A nanobody against LysR family homolog 4

An arginine on a loop, next to a histidine, marks one side of the site on transcriptional regulator LysR family homolog 4 from Gammaproteobacteria. The other side is helical, with small hydrophobic residues beside a pair of aspartates. The binder is a 113-residue nanobody (VHH). All structures and binding effects described here come from computation, and none is an experimental measurement.

Target sequence, which may be one domain of the protein: MDKIRALIVFRRVVELGSFVAAADDLNLSKAAVSRNINELESYLGCPLINRTTRHLHITDNGQLYYQQVCNVLDALKNADQSVIESSHTLKGKLKISAPMSLGIVEINPIICAFMQEHPELTIDW

Starting nanobody: DVQLVESGGGLVQPGGSLRLSCAASESISNILSIAWYRQGPGEQRELVAVITNQGNIHYADSVKGRFTISRDNAKNMVYLLMSNLRPEDTAVYYCNRNDEEPWGQGTQVTVSS

Modelled complex:
């Protein structure tokens, strides 16, 4: 089992609520999506997605696992990004705290200009 | 069981627009996802777009940028706004919650000059 692939498949099935839509998005067959989910459930020893009815249902364990899977996949991306940043490219999250009231409109144009020069940055307001 | 009824199809010229409606017999607020599919002459049914009850959306590559799916939980409706229509969009369009039986009657869309 390719576990990282299985996690990506699982996340997308939960996000779209549909095996067909997840398969289309990931360029996989519906059978491949189902196999990845089955293998993941077998590995974990519990159902994540209940398919015994006409309606797809995400189990309580499935919801819990989904939240953790998102954290894992984001951590993987962040690890990749840390190596990319060592290539002298300005990337990352810039936090801006303004002590002033609702009239901080003039700061926004400066931030917009800076973001246009550094499209890889994310600003946390 | 929720029944989904398609409407809004018709004959339209290339480059035109059409809005399809999917009316539900019961509340759709707790339905995880509702999707539009289409089936052209002699073809297999294919996915067009999906929308979830949390607002997540997926489009097939063939319609991305031209079609817009939306839902109105208060009216128990899902819509497909089709813009810049092409002859290859000619099909019977269906809405369905799980890509499973039963399928509705569908609504015919014909794009022809």
């Amino acid at each position: 089992m390719d576990k990282i692939r299985a996690l990506i498949v699982f996340r997308r099935v939960v996000e779209l609520g549909s095996f067909v839509a997840a398969a289309d998005d990931l360029n996989l067959s519906k059978a491949a999506v189902s196999r990845n989910i089955n293998e993941l459930e077998s590995y974990l020893g519990c159902p994540l997605i209940n398919r015994t009815t006409r309606h797809l249902h995400i189990t309580d364990n499935g919801q819990l696992y989904y939240q953790q899977v998102c954290n894992v996949l984001d951590a993987l991306k962040n690890a990749d990004q840390s190596v990319i940043e060592s290539s002298h490219t300005l990337k990352g999250k810039l936090k801006i705290s303004a002590p002033m009231s609702l009239g901080i409109v003039e700061i926004n144009p400066i931030i917009c200009a800076f973001m246009q020069e550094h499209p890889e940055l994310t600003i946390d307001w | 069981d929720v029944q989904l009824v398609e409407s809004g199809g018709g004959l339209v010229q290339p480059g035109g627009s059409l809005r399809l409606s999917c009316a539900a017999s019961e509340s759709i607020s707790n339905i995880l996802s509702i999707a539009w599919y289409r089936q052209g002459p002699g073809e297999q049914r294919e996915l067009v777009a999906v929308i979830t009850n949390q607002g997540n959306i997926h489009y097939a590559d063939s319609v991305k940028g031209r079609f817009t799916i939306s839902r109105d939980n208060a009216k128990n409706m899902v819509y497909l706004l089709m813009s810049n229509l092409r002859p290859e969009d000619t099909a019977v369009y269906y809405c369905n919650r799980n890509d499973e039986e039963p399928w509705g009657q569908g609504t015919q869309v014909t794009v022809s000059s």

Residues are numbered sequentially along each chain, without an antibody numbering scheme. In the starting model, the binder's CDR1 rests on target G17, CDR2 and framework L47 cover the helical patch between target E15 and D25, and CDR3 reaches target H55, V20 and K30. Binder D1 forms a salt bridge with the loop arginine, R54. Each mutant carries one binder substitution and is compared with the current lead, initially the starting nanobody.

1. N56K replaces a CDR2 asparagine that hydrogen bonds to the backbone of target E15. Set against the current lead, the mutant is predicted to be a weaker binder, and it is set aside. The lysine only grazes target E15 and Y66. Its longer chain probably overshoots the backbone group that asparagine reaches, and no salt bridge with E15 compensates.

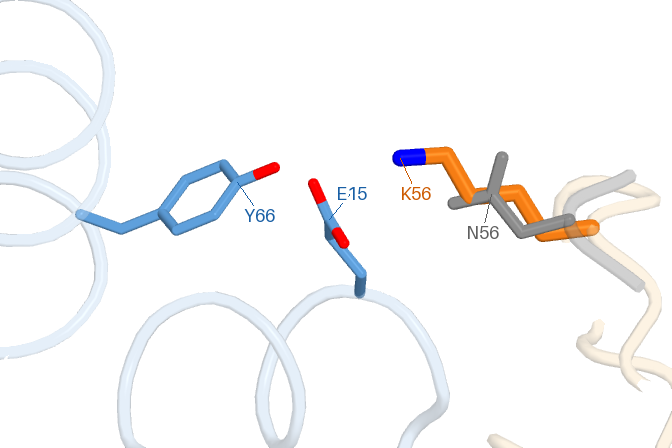
N56K near target E15 and Y66, with the old side chain in gray, the new one in orange and target residues in blue. These views use one predicted model apiece and draw its polar contacts as dashes; the discussion ignores those that don't recur across predictions.

2. H58E changes a CDR2 histidine that packs against target L16, A21, D24 and D25 and hydrogen bonds to both aspartates. Predicted binding trails that of the current lead by a wide margin, so histidine stays. The mutant has no reliable modelled pose. Loss of the ring's packing and hydrogen bonds is a likely cause, perhaps compounded by placing a carboxylate beside two others.

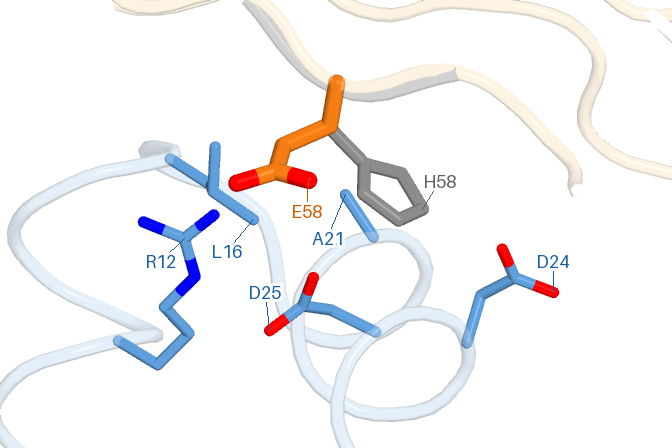
H58E, laid onto the earlier design's pose, with target L16, A21, D24 and D25.

3. H58S puts a small, neutral side chain in place of the same histidine, between target L16, A21 and the aspartates. The computed call is that binding is sharply down, and the lead is unchanged. Again no dependable pose emerges. Serine brings no negative charge, so repulsion cannot be the whole explanation at this position; it is probably too short to span the patch.

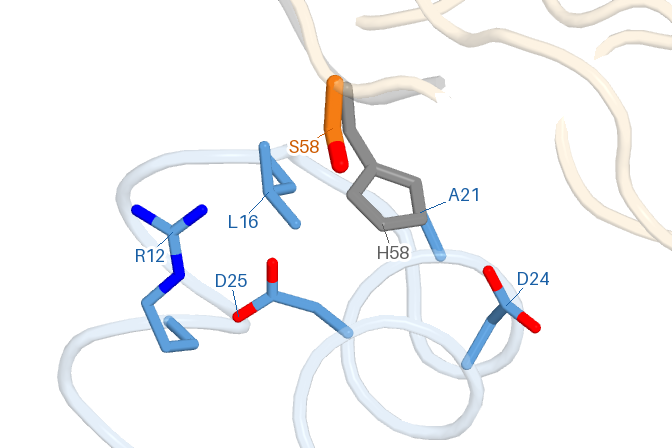
H58S with target L16, A21, D24 and D25.

4. N98D alters a CDR3 asparagine that packs against target H55. The predicted effect on binding is favorable, and the mutant becomes the current lead. Aspartate keeps the same contact, so packing does not explain the gain. A negative charge may suit the neighborhood of target R54 and H55, although D98 forms no salt bridge.

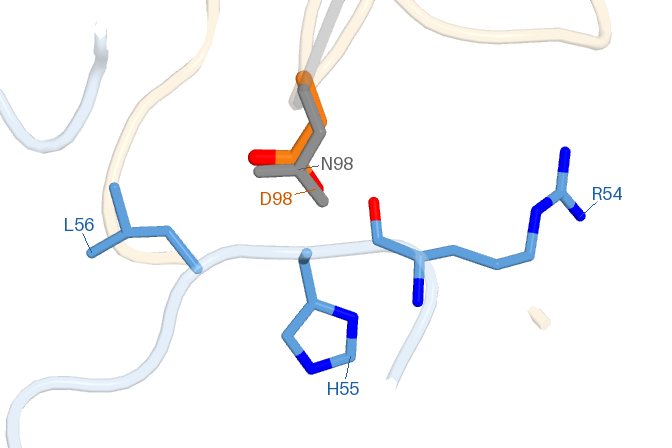
N98D with target R54, H55 and L56.

5. P102W exchanges a CDR3 proline that lies against target R54. In this binder, the substitution is predicted to boost binding, and it is carried forward with N98D. The tryptophan itself only brushes R54, but contacts change elsewhere. Binder D99 leaves target V20 and its salt bridge with K30 to pack against and hydrogen bond with target S18. Framework Y37 now meets V20, while binder E101 loses a backbone hydrogen bond to R54. The gain may come from CDR3 settling differently without the proline.

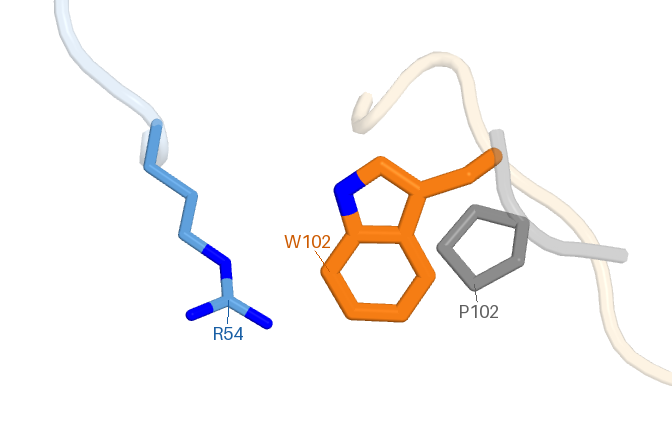
P102W beside target R54.

6. H58N offers an amide in place of the histidine that covers target L16, A21, D24 and D25. The mutant is expected to be a far weaker binder than the current lead and is dropped. No pose can be assigned with confidence. Asparagine can mimic some of histidine's hydrogen bonding, which suggests that the ring's reach and flat surface also matter.

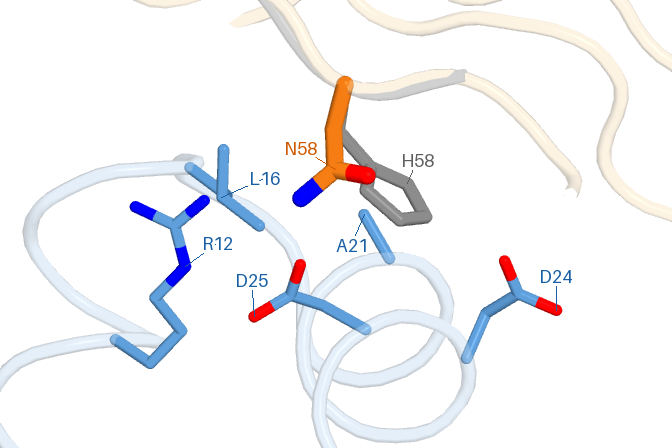
H58N, superposed on the earlier design's pose, with target L16, A21, D24 and D25.

7. R97K changes a CDR3 arginine that, in the current lead, packs against target H55. Modelled binding surpasses that of the lead, and K97 joins D98 and W102 in the new one. The lysine hydrogen bonds to the backbone of target R54, and binder E101 gains packing against target T53. A slender chain ending in a compact amine may reach this backbone more easily, apparently outweighing the nearby positive charge of R54.

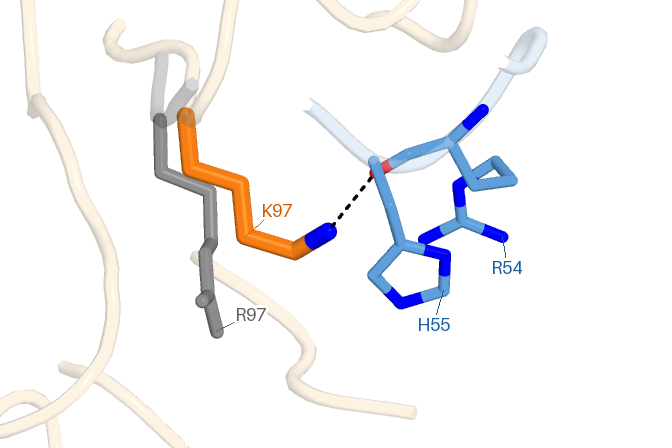
R97K with target R54 and H55.

8. Y59F removes the hydroxyl from a CDR2 tyrosine that has only marginal contact with target D24. The prediction here is that binding is essentially flat, and the lead keeps tyrosine. Phenylalanine is just as peripheral, so the hydroxyl seems to contribute little.

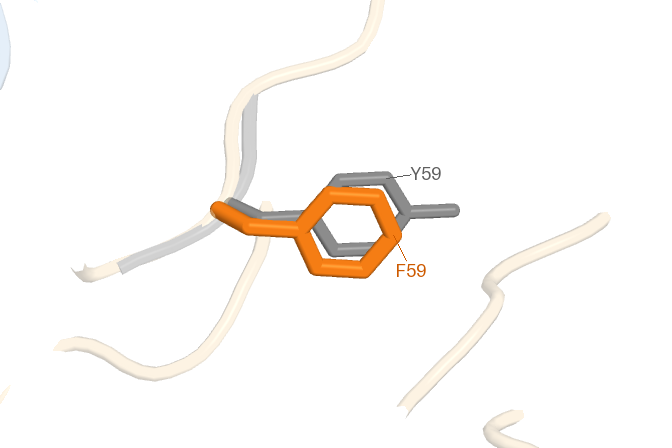
Y59F, with no target residue close enough to be drawn.

9. S33Q lengthens a CDR1 serine that sits against target G17 and hydrogen bonds to its backbone. The computed effect on binding is strongly unfavorable, and serine is retained. Glutamine bonds to target S18 instead, and the pose shifts. Binder L32 moves from target G17 and I58 to H55, binder N56 picks up target L16, and binder Y37 loses target V20. Glycine lets a partner approach closely, and the longer side chain probably cannot fit at that distance.

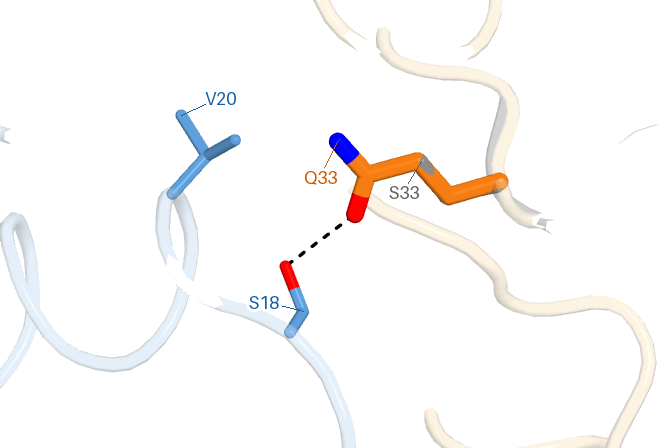
S33Q with target S18 and V20, the old binder laid onto the new pose.

10. E101P replaces a CDR3 glutamate that packs against target T53 and shares a backbone-to-backbone hydrogen bond with it. The substitution is predicted to reduce binding greatly and is not kept. Proline makes no lasting target contact, and the salt bridge between binder E100 and target R54 disappears. Proline lacks an amide hydrogen and restricts the backbone, either of which could disrupt the pairing with T53.

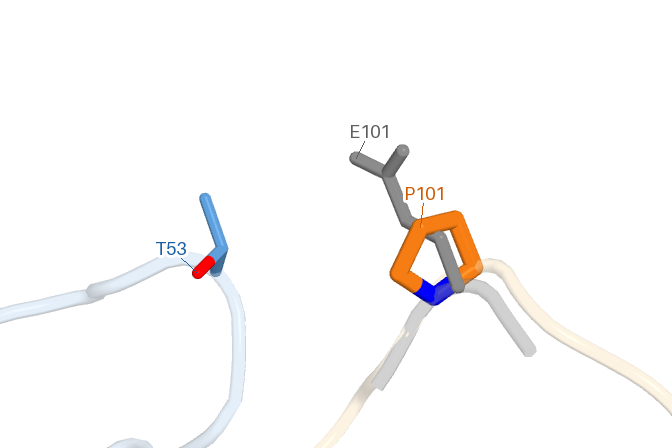
E101P beside target T53.

11. L32I swaps in an isomer of the CDR1 leucine that touches target G17, L56 and I58. Relative to the current lead, the mutant is a weaker binder in the model, so leucine stays. Isoleucine keeps G17 and L56 but misses I58, and binder D98 loses its packing against target L56. Branching closer to the backbone probably fills this hydrophobic patch less well.

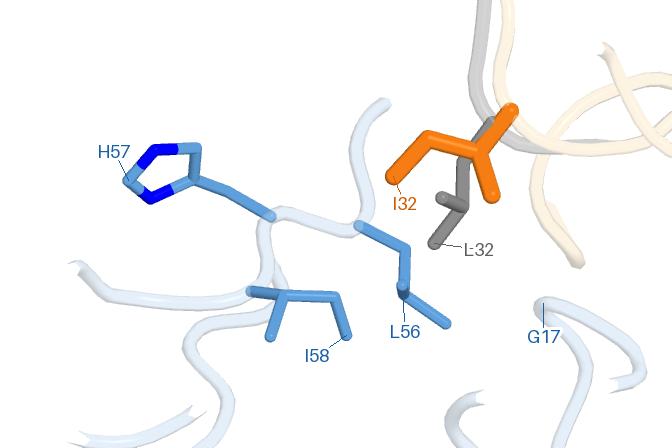
L32I with target G17, L56 and I58.

12. D99Y changes a CDR3 aspartate that packs against target S18 and L56 and hydrogen bonds to S18 and the backbone of F19. Predicted binding falls far behind that of the current lead, which stands. The mutant cannot be placed reliably. A bulky ring is unlikely to reproduce the close polar contacts of a short carboxylate.

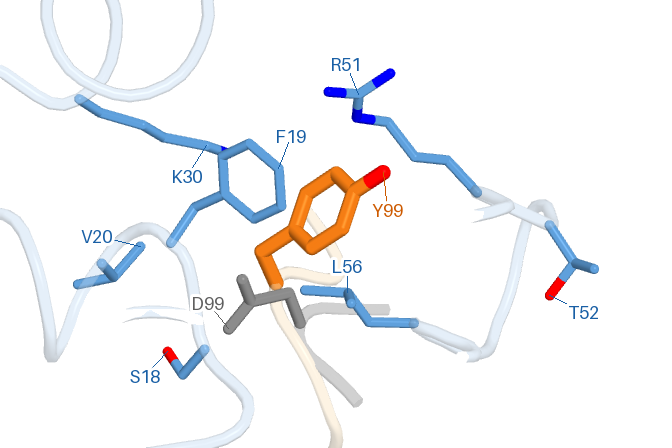
D99Y with target S18, F19, V20 and L56.

13. S33L puts a branched hydrophobic residue in place of the serine bonded to the backbone of target G17. The computed verdict is that binding is steeply down, and the substitution is discarded. There is no trustworthy pose. Leucine adds bulk and has no side-chain hydrogen bonding group, both plausible liabilities so near the target backbone.

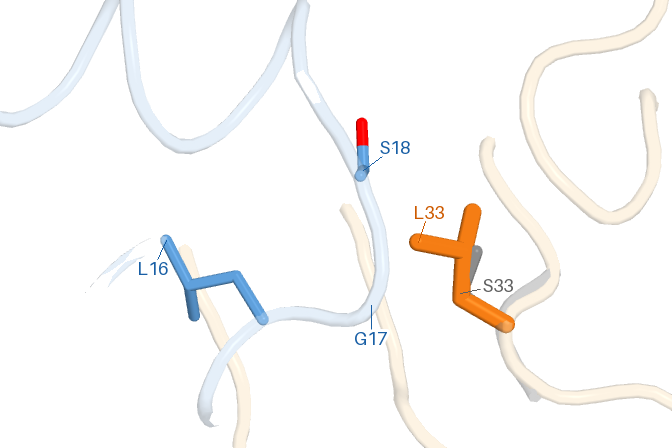
S33L, laid onto the earlier design's pose, with target L16, G17 and S18.

14. D99N neutralizes the aspartate bonded to target S18 and F19 while preserving its size. The effect on binding is predicted to be highly unfavorable, and aspartate remains. Asparagine loses both bonds and only skims target V20 and T53. Binder L32 also loses target I58, Y37 loses V20, and K97 loses its bond to the R54 backbone. Size alone is thus insufficient: the site appears to need a carboxylate, whose two oxygens both accept hydrogen bonds.

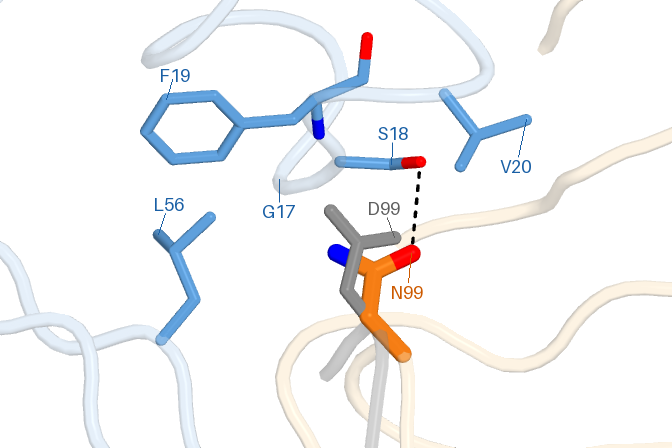
D99N with target S18, F19, V20 and L56.

15. S33M introduces a flexible, unbranched chain where serine contacts target G17. In this binder, it lowers computed binding severely, and the lead is unchanged. No convincing pose is found. Together with glutamine and leucine, methionine suggests that larger residues fit poorly here, whether polar or hydrophobic.

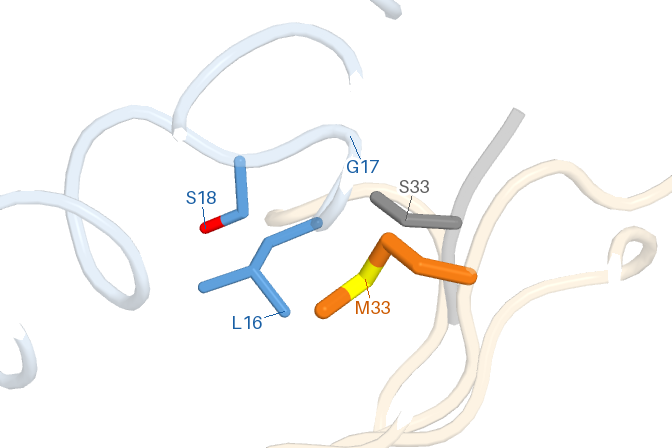
S33M with target L16, G17 and S18.

16. D98N restores the starting asparagine where the lead's aspartate packs against target H55 and L56. The mutant is predicted to be a weaker binder, so D98 is kept. Asparagine makes only glancing contact with target R54 and L56. Binder D99 gains a hydrogen bond to the target V20 backbone, but E100 loses its salt bridge with target R54 and E101 its packing on T53. The preference for aspartate holds in a second background, perhaps because its charge helps position CDR3.

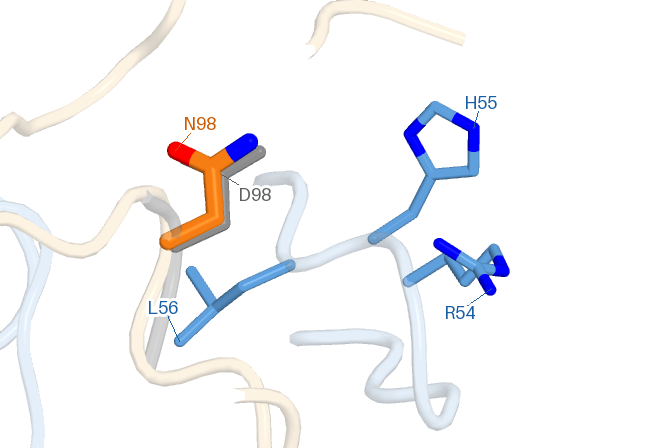
D98N with target R54, H55 and L56.

17. H58R brings a full positive charge to the histidine that, in the current lead, packs against target L16, A21, D24 and D25 and hydrogen bonds to D24. Modelled binding lags far behind the lead, and histidine is retained. Arginine forms salt bridges with both aspartates but gives up L16 and A21. Charge pairing apparently cannot replace the fit of a ring that meets both the hydrophobic and acidic parts of the patch.

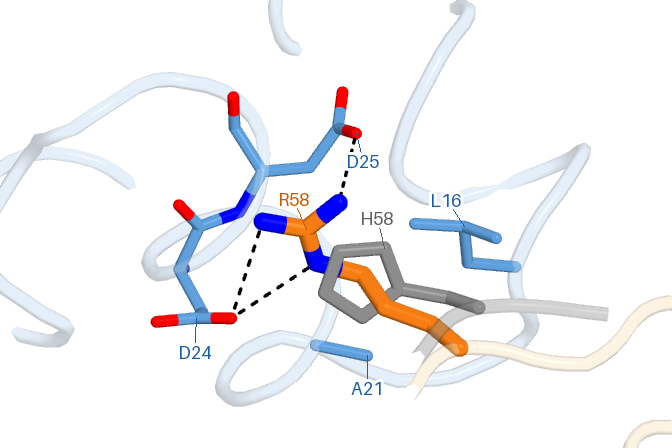
H58R with target L16, A21, D24 and D25.

18. E101Q removes the charge from the glutamate that packs and pairs backbones with target T53. The call is that predicted binding is about level, and the lead keeps glutamate. Glutamine preserves both contacts. Read alongside E101P, this suggests that the backbone interaction matters more than the charge.

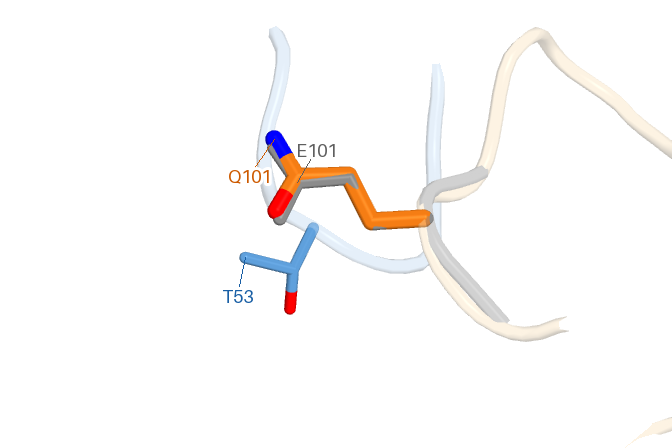
E101Q beside target T53.

19. K97H replaces the lysine that hydrogen bonds to the backbone of target R54. The computed effect on binding is unfavorable, and lysine stays. Histidine makes only slight contact with target R54 and H55. Binder D98 gains a hydrogen bond to H55, but E101 loses both contacts with target T53, and W102 loses the packing on R54 that it has in the lead. The shorter, stiffer side chain probably cannot secure CDR3 against the target loop as lysine does.

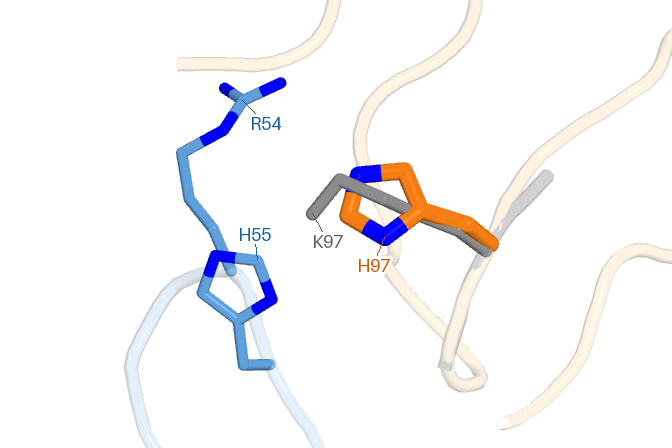
K97H with target R54 and H55.

The best design overall carries R97K+N98D+P102W, all in CDR3. It is predicted to bind far better than the starting nanobody, and its interface is modelled with confidence.

Final sequence: DVQLVESGGGLVQPGGSLRLSCAASESISNILSIAWYRQGPGEQRELVAVITNQGNIHYADSVKGRFTISRDNAKNMVYLLMSNLRPEDTAVYYCNKDDEEWWGQGTQVTVSS

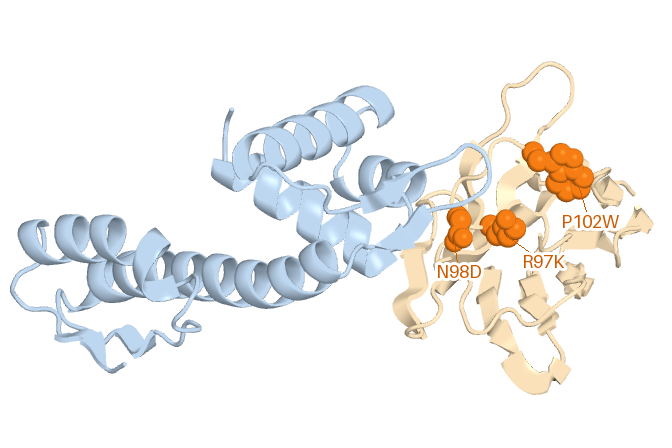
The final complex, with the target in pale blue, the binder in pale orange and the side chains that differ from the start as orange spheres.

On the target's helical side, the predictions favor histidine at binder position 58, spanning target L16, A21, D24 and D25, and asparagine over lysine at binder 56, against the E15 backbone. Around target G17, they favor a small hydrogen bonding serine at binder 33 and a leucine at 32 that also reaches target L56 and I58. Binder Y37, L47, V50 and T52 supply further packing in the model, but their roles are untested.

In CDR3, the predictions favor a carboxylate at 99 for target S18 and the F19 backbone, lysine at 97 for the R54 backbone, aspartate at 98 beside H55 and L56, and tryptophan over proline at 102. Binder 101 needs a backbone able to pair with target T53, with glutamate or glutamine serving about equally. The changes to avoid are larger side chains at binder 33, an amide or aromatic ring at 99, proline at 101, and replacement of histidine 58, even by a residue that offers salt bridges.